How a Nanobody Meets the Helix That Begins at Ser46

Ser46 is the residue to find first on this target, a carrier domain-containing protein from an Acidobacteriota bacterium. In carrier proteins of this type, the serine of the Asp-Ser-Leu motif is typically where the phosphopantetheine arm is attached. Here that motif is Asp45, Ser46 and Leu47, at the start of a helix that continues through Leu49, Val50 and Met53. Polar and acidic groups therefore lie close to greasy ones, and a binder has to satisfy both.

Everything below, structures and verdicts alike, is a model's prediction; nothing has been measured at the bench.

The target sequence is: MHECNAKDLRDFLNLYLAEKLQADGRSFPDDFGDSCDLLLSGVIDSLGLVELMTALQERCGREIDFDALDPEQMTKVGPLCDFVADQMERFPSSEKLAISGGSLLA

The binder is a nanobody, a single antibody domain that usually grips its target with three loops, CDR1, CDR2 and CDR3. Its residues are numbered simply in order along the chain. The starting sequence is: QVQLVESGGGLVQPRGSLRLSCAASGFTSIIFGVSWYRQAPGKEREMVSTIDVLIGKTNYSDSVKGRFTISRDNAKNTVYLHMNSLKPEDTAVYYCNALTFRGNPWGQGTQVTVSS

Folding the sequences together gives this model.
């Protein structure tokens, strides 16, 4: 199992986005941080946001219920990372125990 | 589990207009964007227009700019493609595609035929 606390997820997100921006010849905006809105700032578009969310699920090795996150919060760095970390802490073993039989993804 | 149903296709005269609809159901997934694609016989499927649902940004291919308009009715979970000044080269099956966390489902398509 990958470590998926809020700090690990921020580190992952920063590396992931840095790679994407470098491929496009761009750099982070000056005000990048927890309160940065990824879509309104233009760091990524909606496709990029979905790809990021998919990458977060792959990084954490399980499905994350992003439909439970407020749409206004899901585009912001801090709230997105905090939501994913909270999802990983909530009922992770009861659902994984019922279906995974040993967490094959870990 | 978003399901998409296109409608509004048909036969139309050159310089005519049509409105296509892409109705979404399956409320367990957030839709981040909707795209219209089209595929003419013997050609690859090509992007026509996109709408980013969260910020409302729209994009159009060069071949349709100024003639087509994409819009959304949030209350109906429906995206429209308003097609004006239609040309025979617009003849194709038109598909909508949704951007969600759980994949990019396609509709079954609606035929648009512009008679010469």
């Amino acid at each position: 199992m990958h470590e998926c606390n809020a700090k690990d997820l921020r580190d992952f997100l920063n590396l992931y986005l840095a790679e994407k921006l470098q491929a496009d010849g761009r750099s982070f905006p000056d005000d990048f941080g927890d309160s940065c809105d990824l879509l309104l700032s233009g760091v990524i578009d909606s496709l990029g946001l979905v790809e990021l969310m998919t990458a977060l699920q792959e990084r954490c090795g399980r499905e994350i219920d992003f439909d439970a996150l407020d749409p206004e919060q899901m585009t912001k760095v801090g709230p997105l990372c905090d939501f994913v970390a909270d999802q990983m802490e909530r009922f992770p073993s009861s659902e994984k125990l019922a279906i995974s039989g040993g967490s094959l993804l870990a | 589990q978003v399901q998409l149903v296109e409608s509004g296709g048909g036969l139309v005269q050159p310089r005519g207009s049509l409105r296509l609809s892409c109705a979404a159901s399956g409320f367990t997934s957030i839709i981040f964007g909707v795209s219209w694609y089209r595929q003419a016989p013997g050609k690859e499927r090509e992007m026509v227009s996109t709408i980013d649902v969260l910020i409302g940004k729209t994009n159009y291919s060069d071949s349709v700019k100024g003639r087509f308009t994409i819009s959304r009715d949030n209350a109906k979970n429906t995206v429209y493609l308003h097609m004006n000044s239609l040309k025979p080269e617009d003849t194709a099956v038109y598909y909508c595609n949704a951007l969600t966390f759980r994949g990019n489902p396609w509709g079954q398509g609606t035929q648009v035929t512009v008679s010469s």

The model cannot place this starting nanobody on the target with confidence. Until it can, contacts cannot explain an outcome, and only the general character of each change can be described.

The first mutant carries Val53→Leu, in CDR2. Compared with the starting design, it is predicted to be harmful. The change adds a little bulk and keeps the side chain nonpolar. Neither version has a trustworthy placement, so the reason stays open, and the start remains the best design so far.

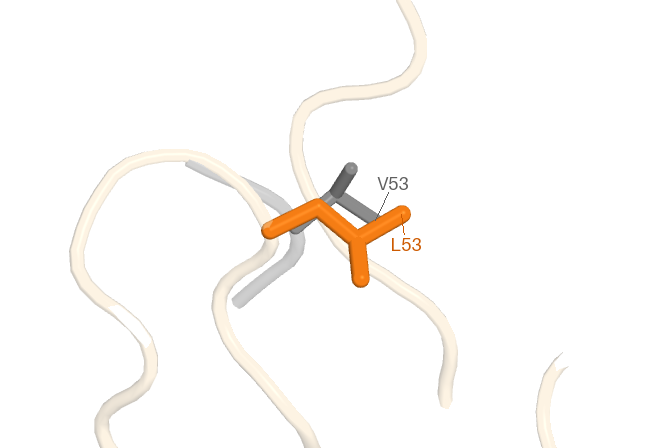
Close-up of Val53→Leu, with the old side chain in gray and the new one in orange; no target residue is close enough to be drawn. In every panel, a dashed line is a polar contact in that particular model; the text goes by what most predictions agree on, which may be fewer bonds.

Next comes Thr100→Trp, in CDR3. This too is predicted to be damaging relative to the start. A small polar side chain gives way to a large aromatic one, which can add contact area but also needs room. No reliable contacts show which matters here, and the start is kept.

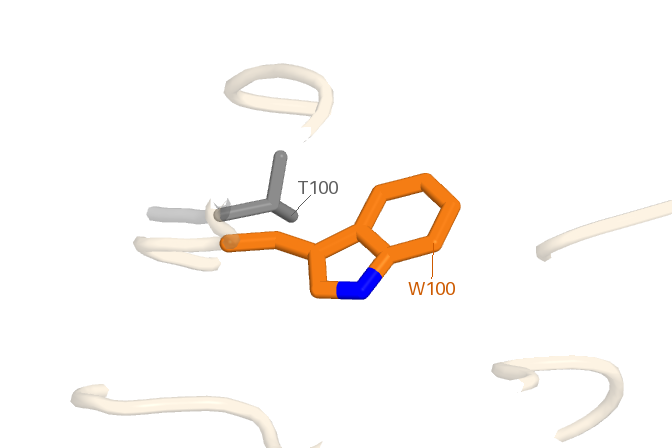
Close-up of Thr100→Trp; no target residue is close enough to be drawn.

Another mutant of the start combines Ile55→Val in CDR2 with Arg102→Phe in CDR3. The pair is predicted to be harmful. The first change trims a nonpolar side chain slightly; the second swaps a positive charge for an aromatic ring. They are made together and without a dependable pose, so the harm cannot be assigned to either. The start stays in place.

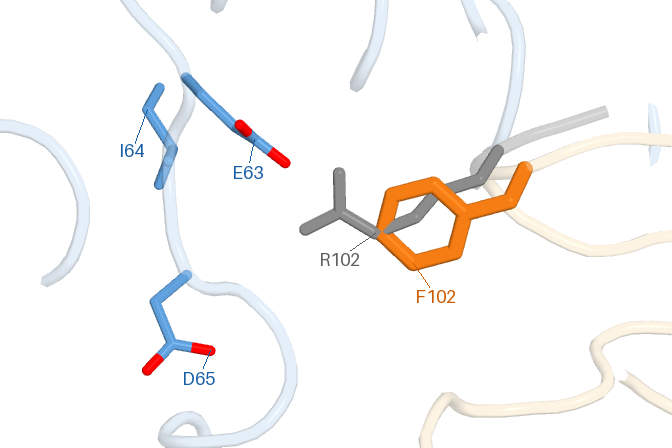
Close-up of Arg102→Phe, with the target's Glu63, Ile64 and Asp65 drawn.

Ile30→Met/Leu54→Gln changes CDR1 and CDR2 at once, again on the starting design. The model predicts a damaging result. Methionine remains nonpolar but is more flexible than isoleucine, while glutamine puts a polar group where leucine had none. Which of the two costs more is unknown, and neither is carried forward.

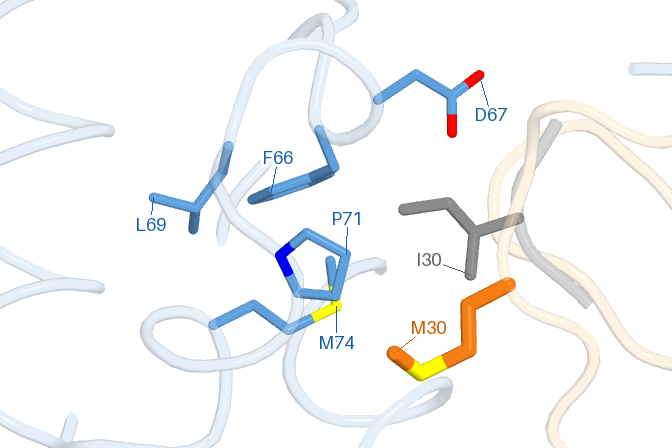
Close-up of Ile30→Met, with the target's Phe66, Asp67, Leu69, Pro71 and Met74 drawn.

In the following mutant, Asp52→Pro alters CDR2 of the start. It is predicted to be harmful. Proline removes the negative charge and also stiffens the backbone, so two properties change in a single step. The uncertain placement cannot separate them, and Asp52 is retained.

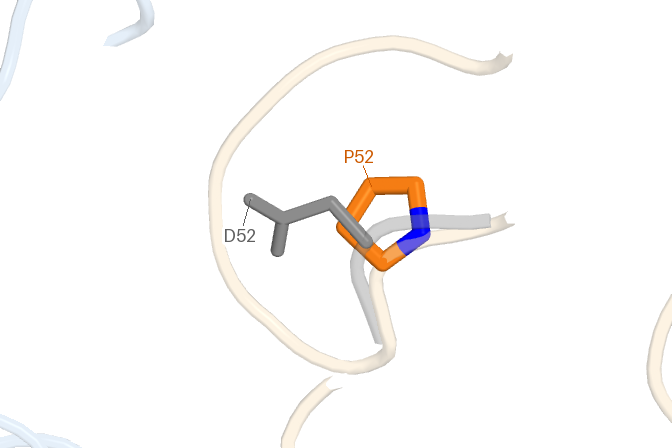
Close-up of Asp52→Pro, with the old binder laid onto the new pose; no target residue is close enough to be drawn.

Leu99→Glu, in CDR3, replaces a greasy side chain with a negatively charged one. Measured against the start, the change is predicted to be damaging. Burying a charge among nonpolar groups is generally costly, but no confident contact shows that this is what happens here. The start is still the best design so far.

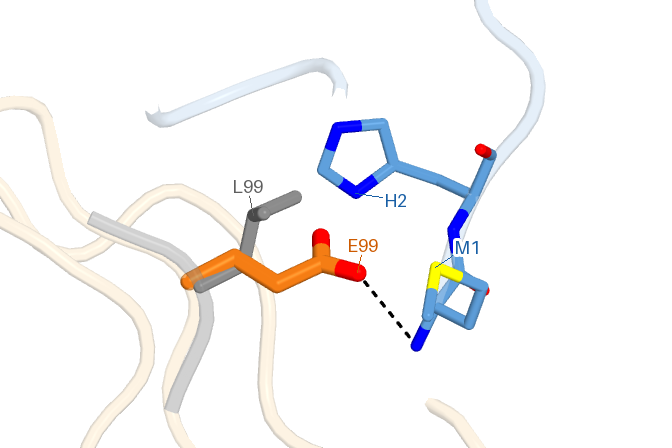
Close-up of Leu99→Glu, with the old binder laid onto the new pose and the target's Met1 and His2 drawn.

The next mutant joins Gly33→Ala in CDR1 to Lys57→Arg in CDR2. Together they are predicted to be highly advantageous over the start, and the nanobody now has a usable predicted placement. The side chain of Arg57 hydrogen-bonds to the backbone of the target's Leu39 and Leu40, while Ala33 only just comes within reach of Ser46. Arginine can form more hydrogen bonds than lysine, which may favor this contact. Still, the changes arrive together, so neither earns the credit alone. Both are carried forward in the new best design so far.

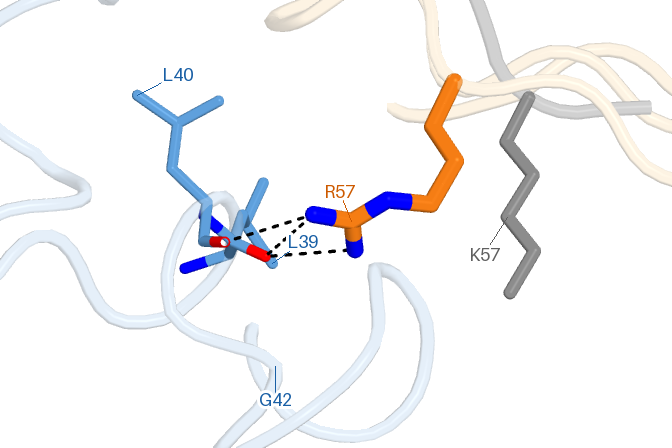
Close-up of Lys57→Arg, with the target's Leu39, Leu40 and Gly42 drawn.

Val53→Leu now returns, this time on the improved design. Here it is predicted to be harmless, with no real difference either way. Neither valine nor leucine holds a lasting contact with the target, which probably explains why the swap matters so little. The best design so far keeps Val53.

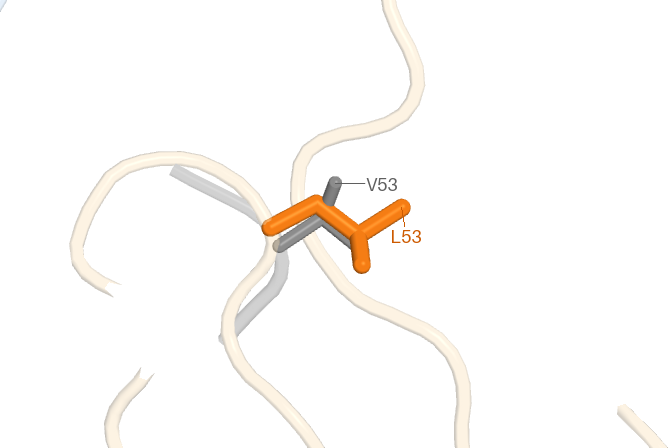
Close-up of Val53→Leu in the improved design; no target residue is close enough to be drawn.

At CDR1 position 33, Ala33→Thr adds a hydroxyl group and some bulk. The best design so far neither gains nor loses noticeably: the change is predicted to be tolerated. Both side chains touch the target's Ser46 only lightly. Elsewhere, the binder's Phe101 loses its packing against the target's Thr54, apparently at little cost. Ala33 stays.

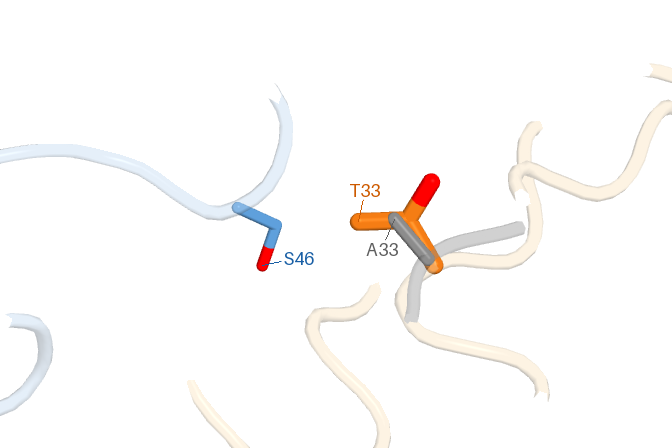
Close-up of Ala33→Thr, with the target's Ser46 drawn.

Val34→Ile, one position along in CDR1, enlarges a nonpolar side chain by one carbon. The model predicts that it is harmless, leaving the design about level with the best so far. Neither side chain keeps a steady contact with the target, so a small effect is unsurprising. Val34 is kept.

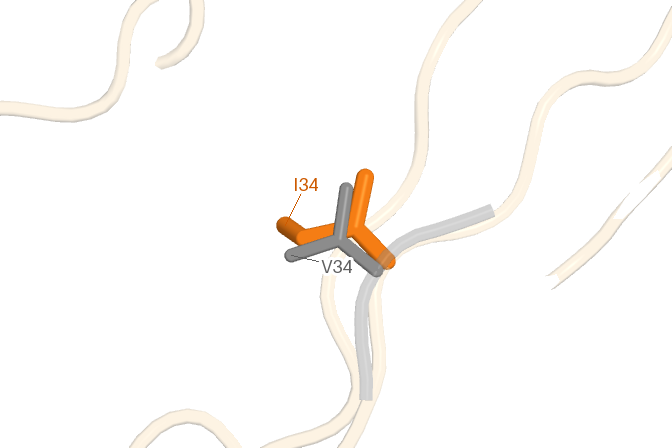
Close-up of Val34→Ile; no target residue is close enough to be drawn.

The following mutant makes Asp52→Ile in CDR2 of the best design so far. It is predicted to be severely damaging. Asp52 hydrogen-bonds to the target's Ser46; with isoleucine, the model no longer finds a confident placement at all. Isoleucine's side chain has neither charge nor hydrogen-bonding groups, so loss of that polar contact is a likely cause. Asp52 remains.

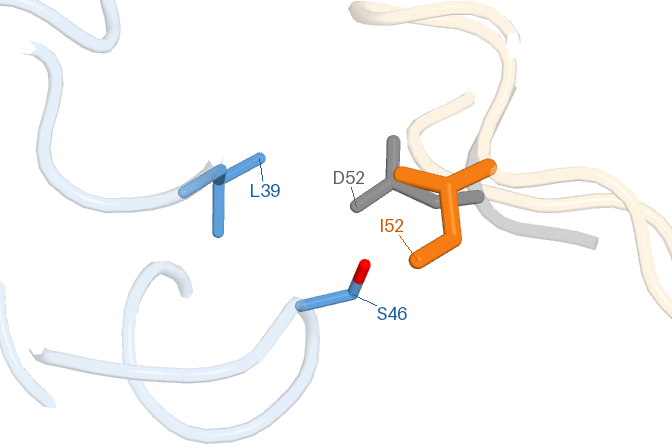
Close-up of Asp52→Ile, with the target's Leu39 and Ser46 drawn.

Asp52→Tyr/Leu99→Phe changes CDR2 and CDR3 together. Relative to the best design so far, the pair is predicted to be very harmful. Beforehand, Asp52 hydrogen-bonds to Ser46 and Leu99 packs against Ser46, Leu47 and Val50; afterward, no placement is reliable. Tyrosine gives up the acid's negative charge, and phenylalanine is bulkier than leucine, but the shares of blame cannot be divided. Both changes are dropped.

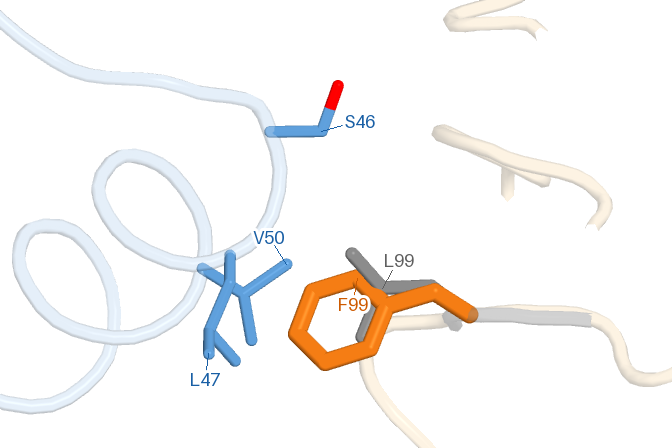
Close-up of Leu99→Phe, with the variant laid onto the earlier design's pose and the target's Ser46, Leu47 and Val50 drawn.

Ser29→Tyr, in CDR1, exchanges a small polar side chain for a large aromatic one. Against the best design so far, it is predicted to be tolerated. Both residues lie at the margin of the interface, just grazing the target's Asp67. The extra size seems to gain little there, and Ser29 is retained.

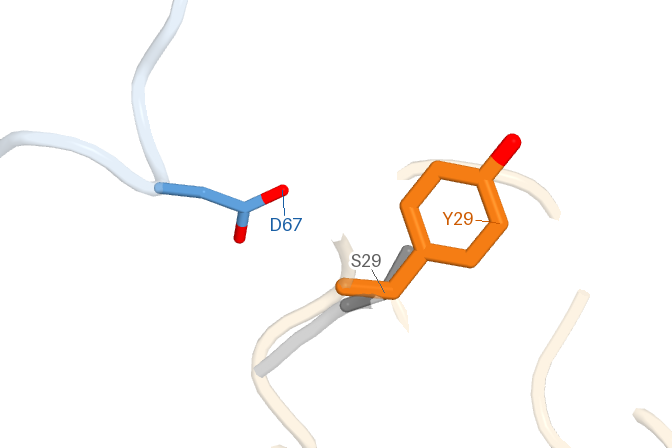
Close-up of Ser29→Tyr, with the target's Asp67 drawn.

Another mutant pairs Phe32→Asp in CDR1 with Leu54→Met in CDR2. The combination is predicted to be extremely damaging to the best design so far. Phe32 had been packing against Leu49, Val50, Met53 and Met74 of the target, and Leu54 against Leu39; the mutant has no confident pose. Aspartate would bring a negative charge into a greasy pocket, a plausible cause, though the test does not isolate it from Leu54→Met. Neither change is kept.

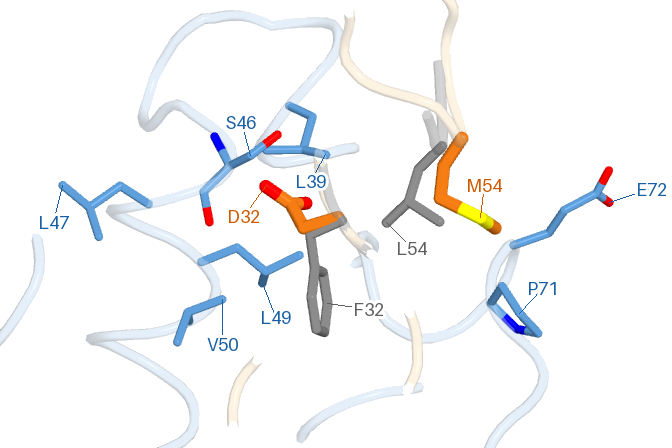
Close-up of Phe32→Asp/Leu54→Met, with the variant laid onto the earlier design's pose and the target's Leu39, Ser46, Leu47, Leu49, Val50, Pro71 and Glu72 drawn.

Asp52→Glu lengthens the acidic side chain in CDR2 by one carbon and keeps its negative charge. The change is predicted to be hugely helpful compared with the best design so far. Asp52 already hydrogen-bonds to Ser46; Glu52 retains a hydrogen bond to that residue, adds one to its backbone, and packs against it as well. The added length probably allows this fuller contact. Glu52 is carried forward, giving a new best design so far.

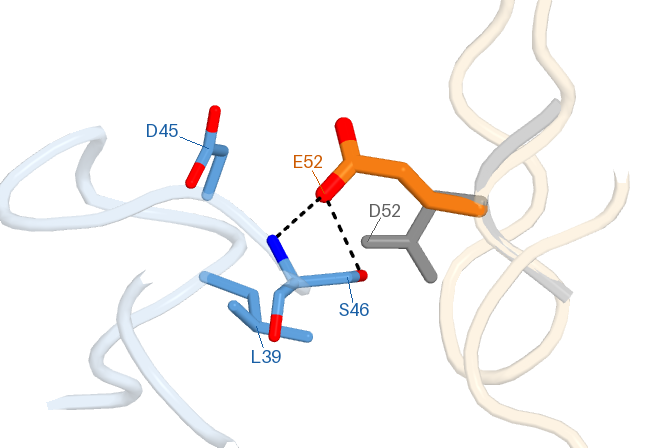
Close-up of Asp52→Glu, with the target's Leu39, Asp45 and Ser46 drawn.

On this design, Ile30→Thr in CDR1 is combined with Leu99→Phe in CDR3. The pair is predicted to be severely harmful. Residue 30 keeps its backbone hydrogen bond to Asp67 but loses its packing on Met74, while residue 99 still packs on Leu47 and Val50 but no longer on Ser46. Away from the changed sites, Phe32 loses its backbone hydrogen bond to Ser46, and Leu54 its packing on Met74. Threonine's smaller, more polar side chain may suit Met74 less well, but the joint test leaves each change's share unknown. Both are rejected.

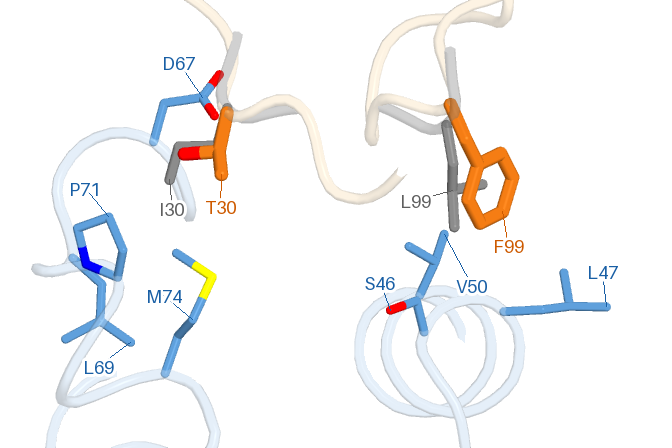
Close-up of Ile30→Thr/Leu99→Phe, with the target's Ser46, Leu47, Val50, Asp67, Leu69, Pro71 and Met74 drawn.

That was the last mutant, so the overall best is the design with Ala33, Glu52 and Arg57. It is predicted to be far better than the start, with moderate confidence in its interface. Its sequence is: QVQLVESGGGLVQPRGSLRLSCAASGFTSIIFAVSWYRQAPGKEREMVSTIEVLIGRTNYSDSVKGRFTISRDNAKNTVYLHMNSLKPEDTAVYYCNALTFRGNPWGQGTQVTVSS

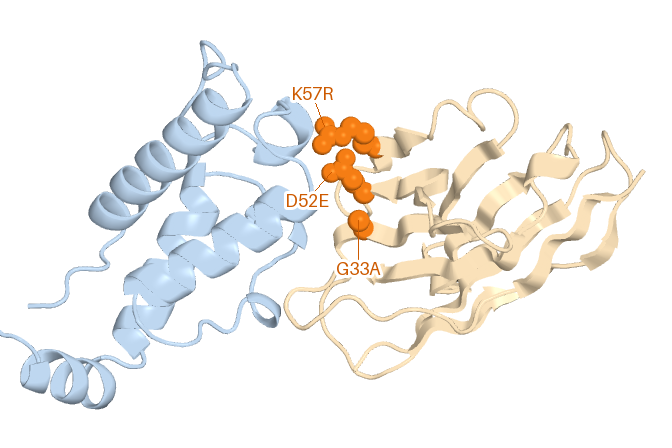
The whole final complex, with the target in pale blue, the binder in pale orange, and the side chains that differ from the start as orange spheres.

What does this target want from a binder? The predictions favor an acidic side chain at binder position 52, facing Ser46. Glutamate does better than aspartate there, isoleucine is strongly disfavored, and proline is disfavored in the start. Tyrosine fails too, but only alongside Leu99→Phe. At position 57, arginine is favored for its hydrogen bond to the backbone of Leu39, although its gain came together with Ala33.

Around these polar contacts, the interface wants nonpolar side chains. Phe32 covers Leu49, Val50, Met53 and Met74; Leu99 packs on Ser46, Leu47 and Val50; Ile30 reaches Met74. Leu54 and Ile55 both meet Leu39, with Leu54 also on Met74 and Ile55 on Leu40. Phe101, never varied here, packs on Met53, Thr54, Gln57 and Phe66. The predictions advise against glutamate at position 99, and give reason for caution with aspartate at 32, threonine at 30 and phenylalanine at 99, each tested only in combination.

Positions 29, 33, 34 and 53 look more forgiving in the placed design, where the single changes tried made little difference. The predictions therefore favor keeping the acid at Ser46 and the greasy contacts around it before adjusting the edges.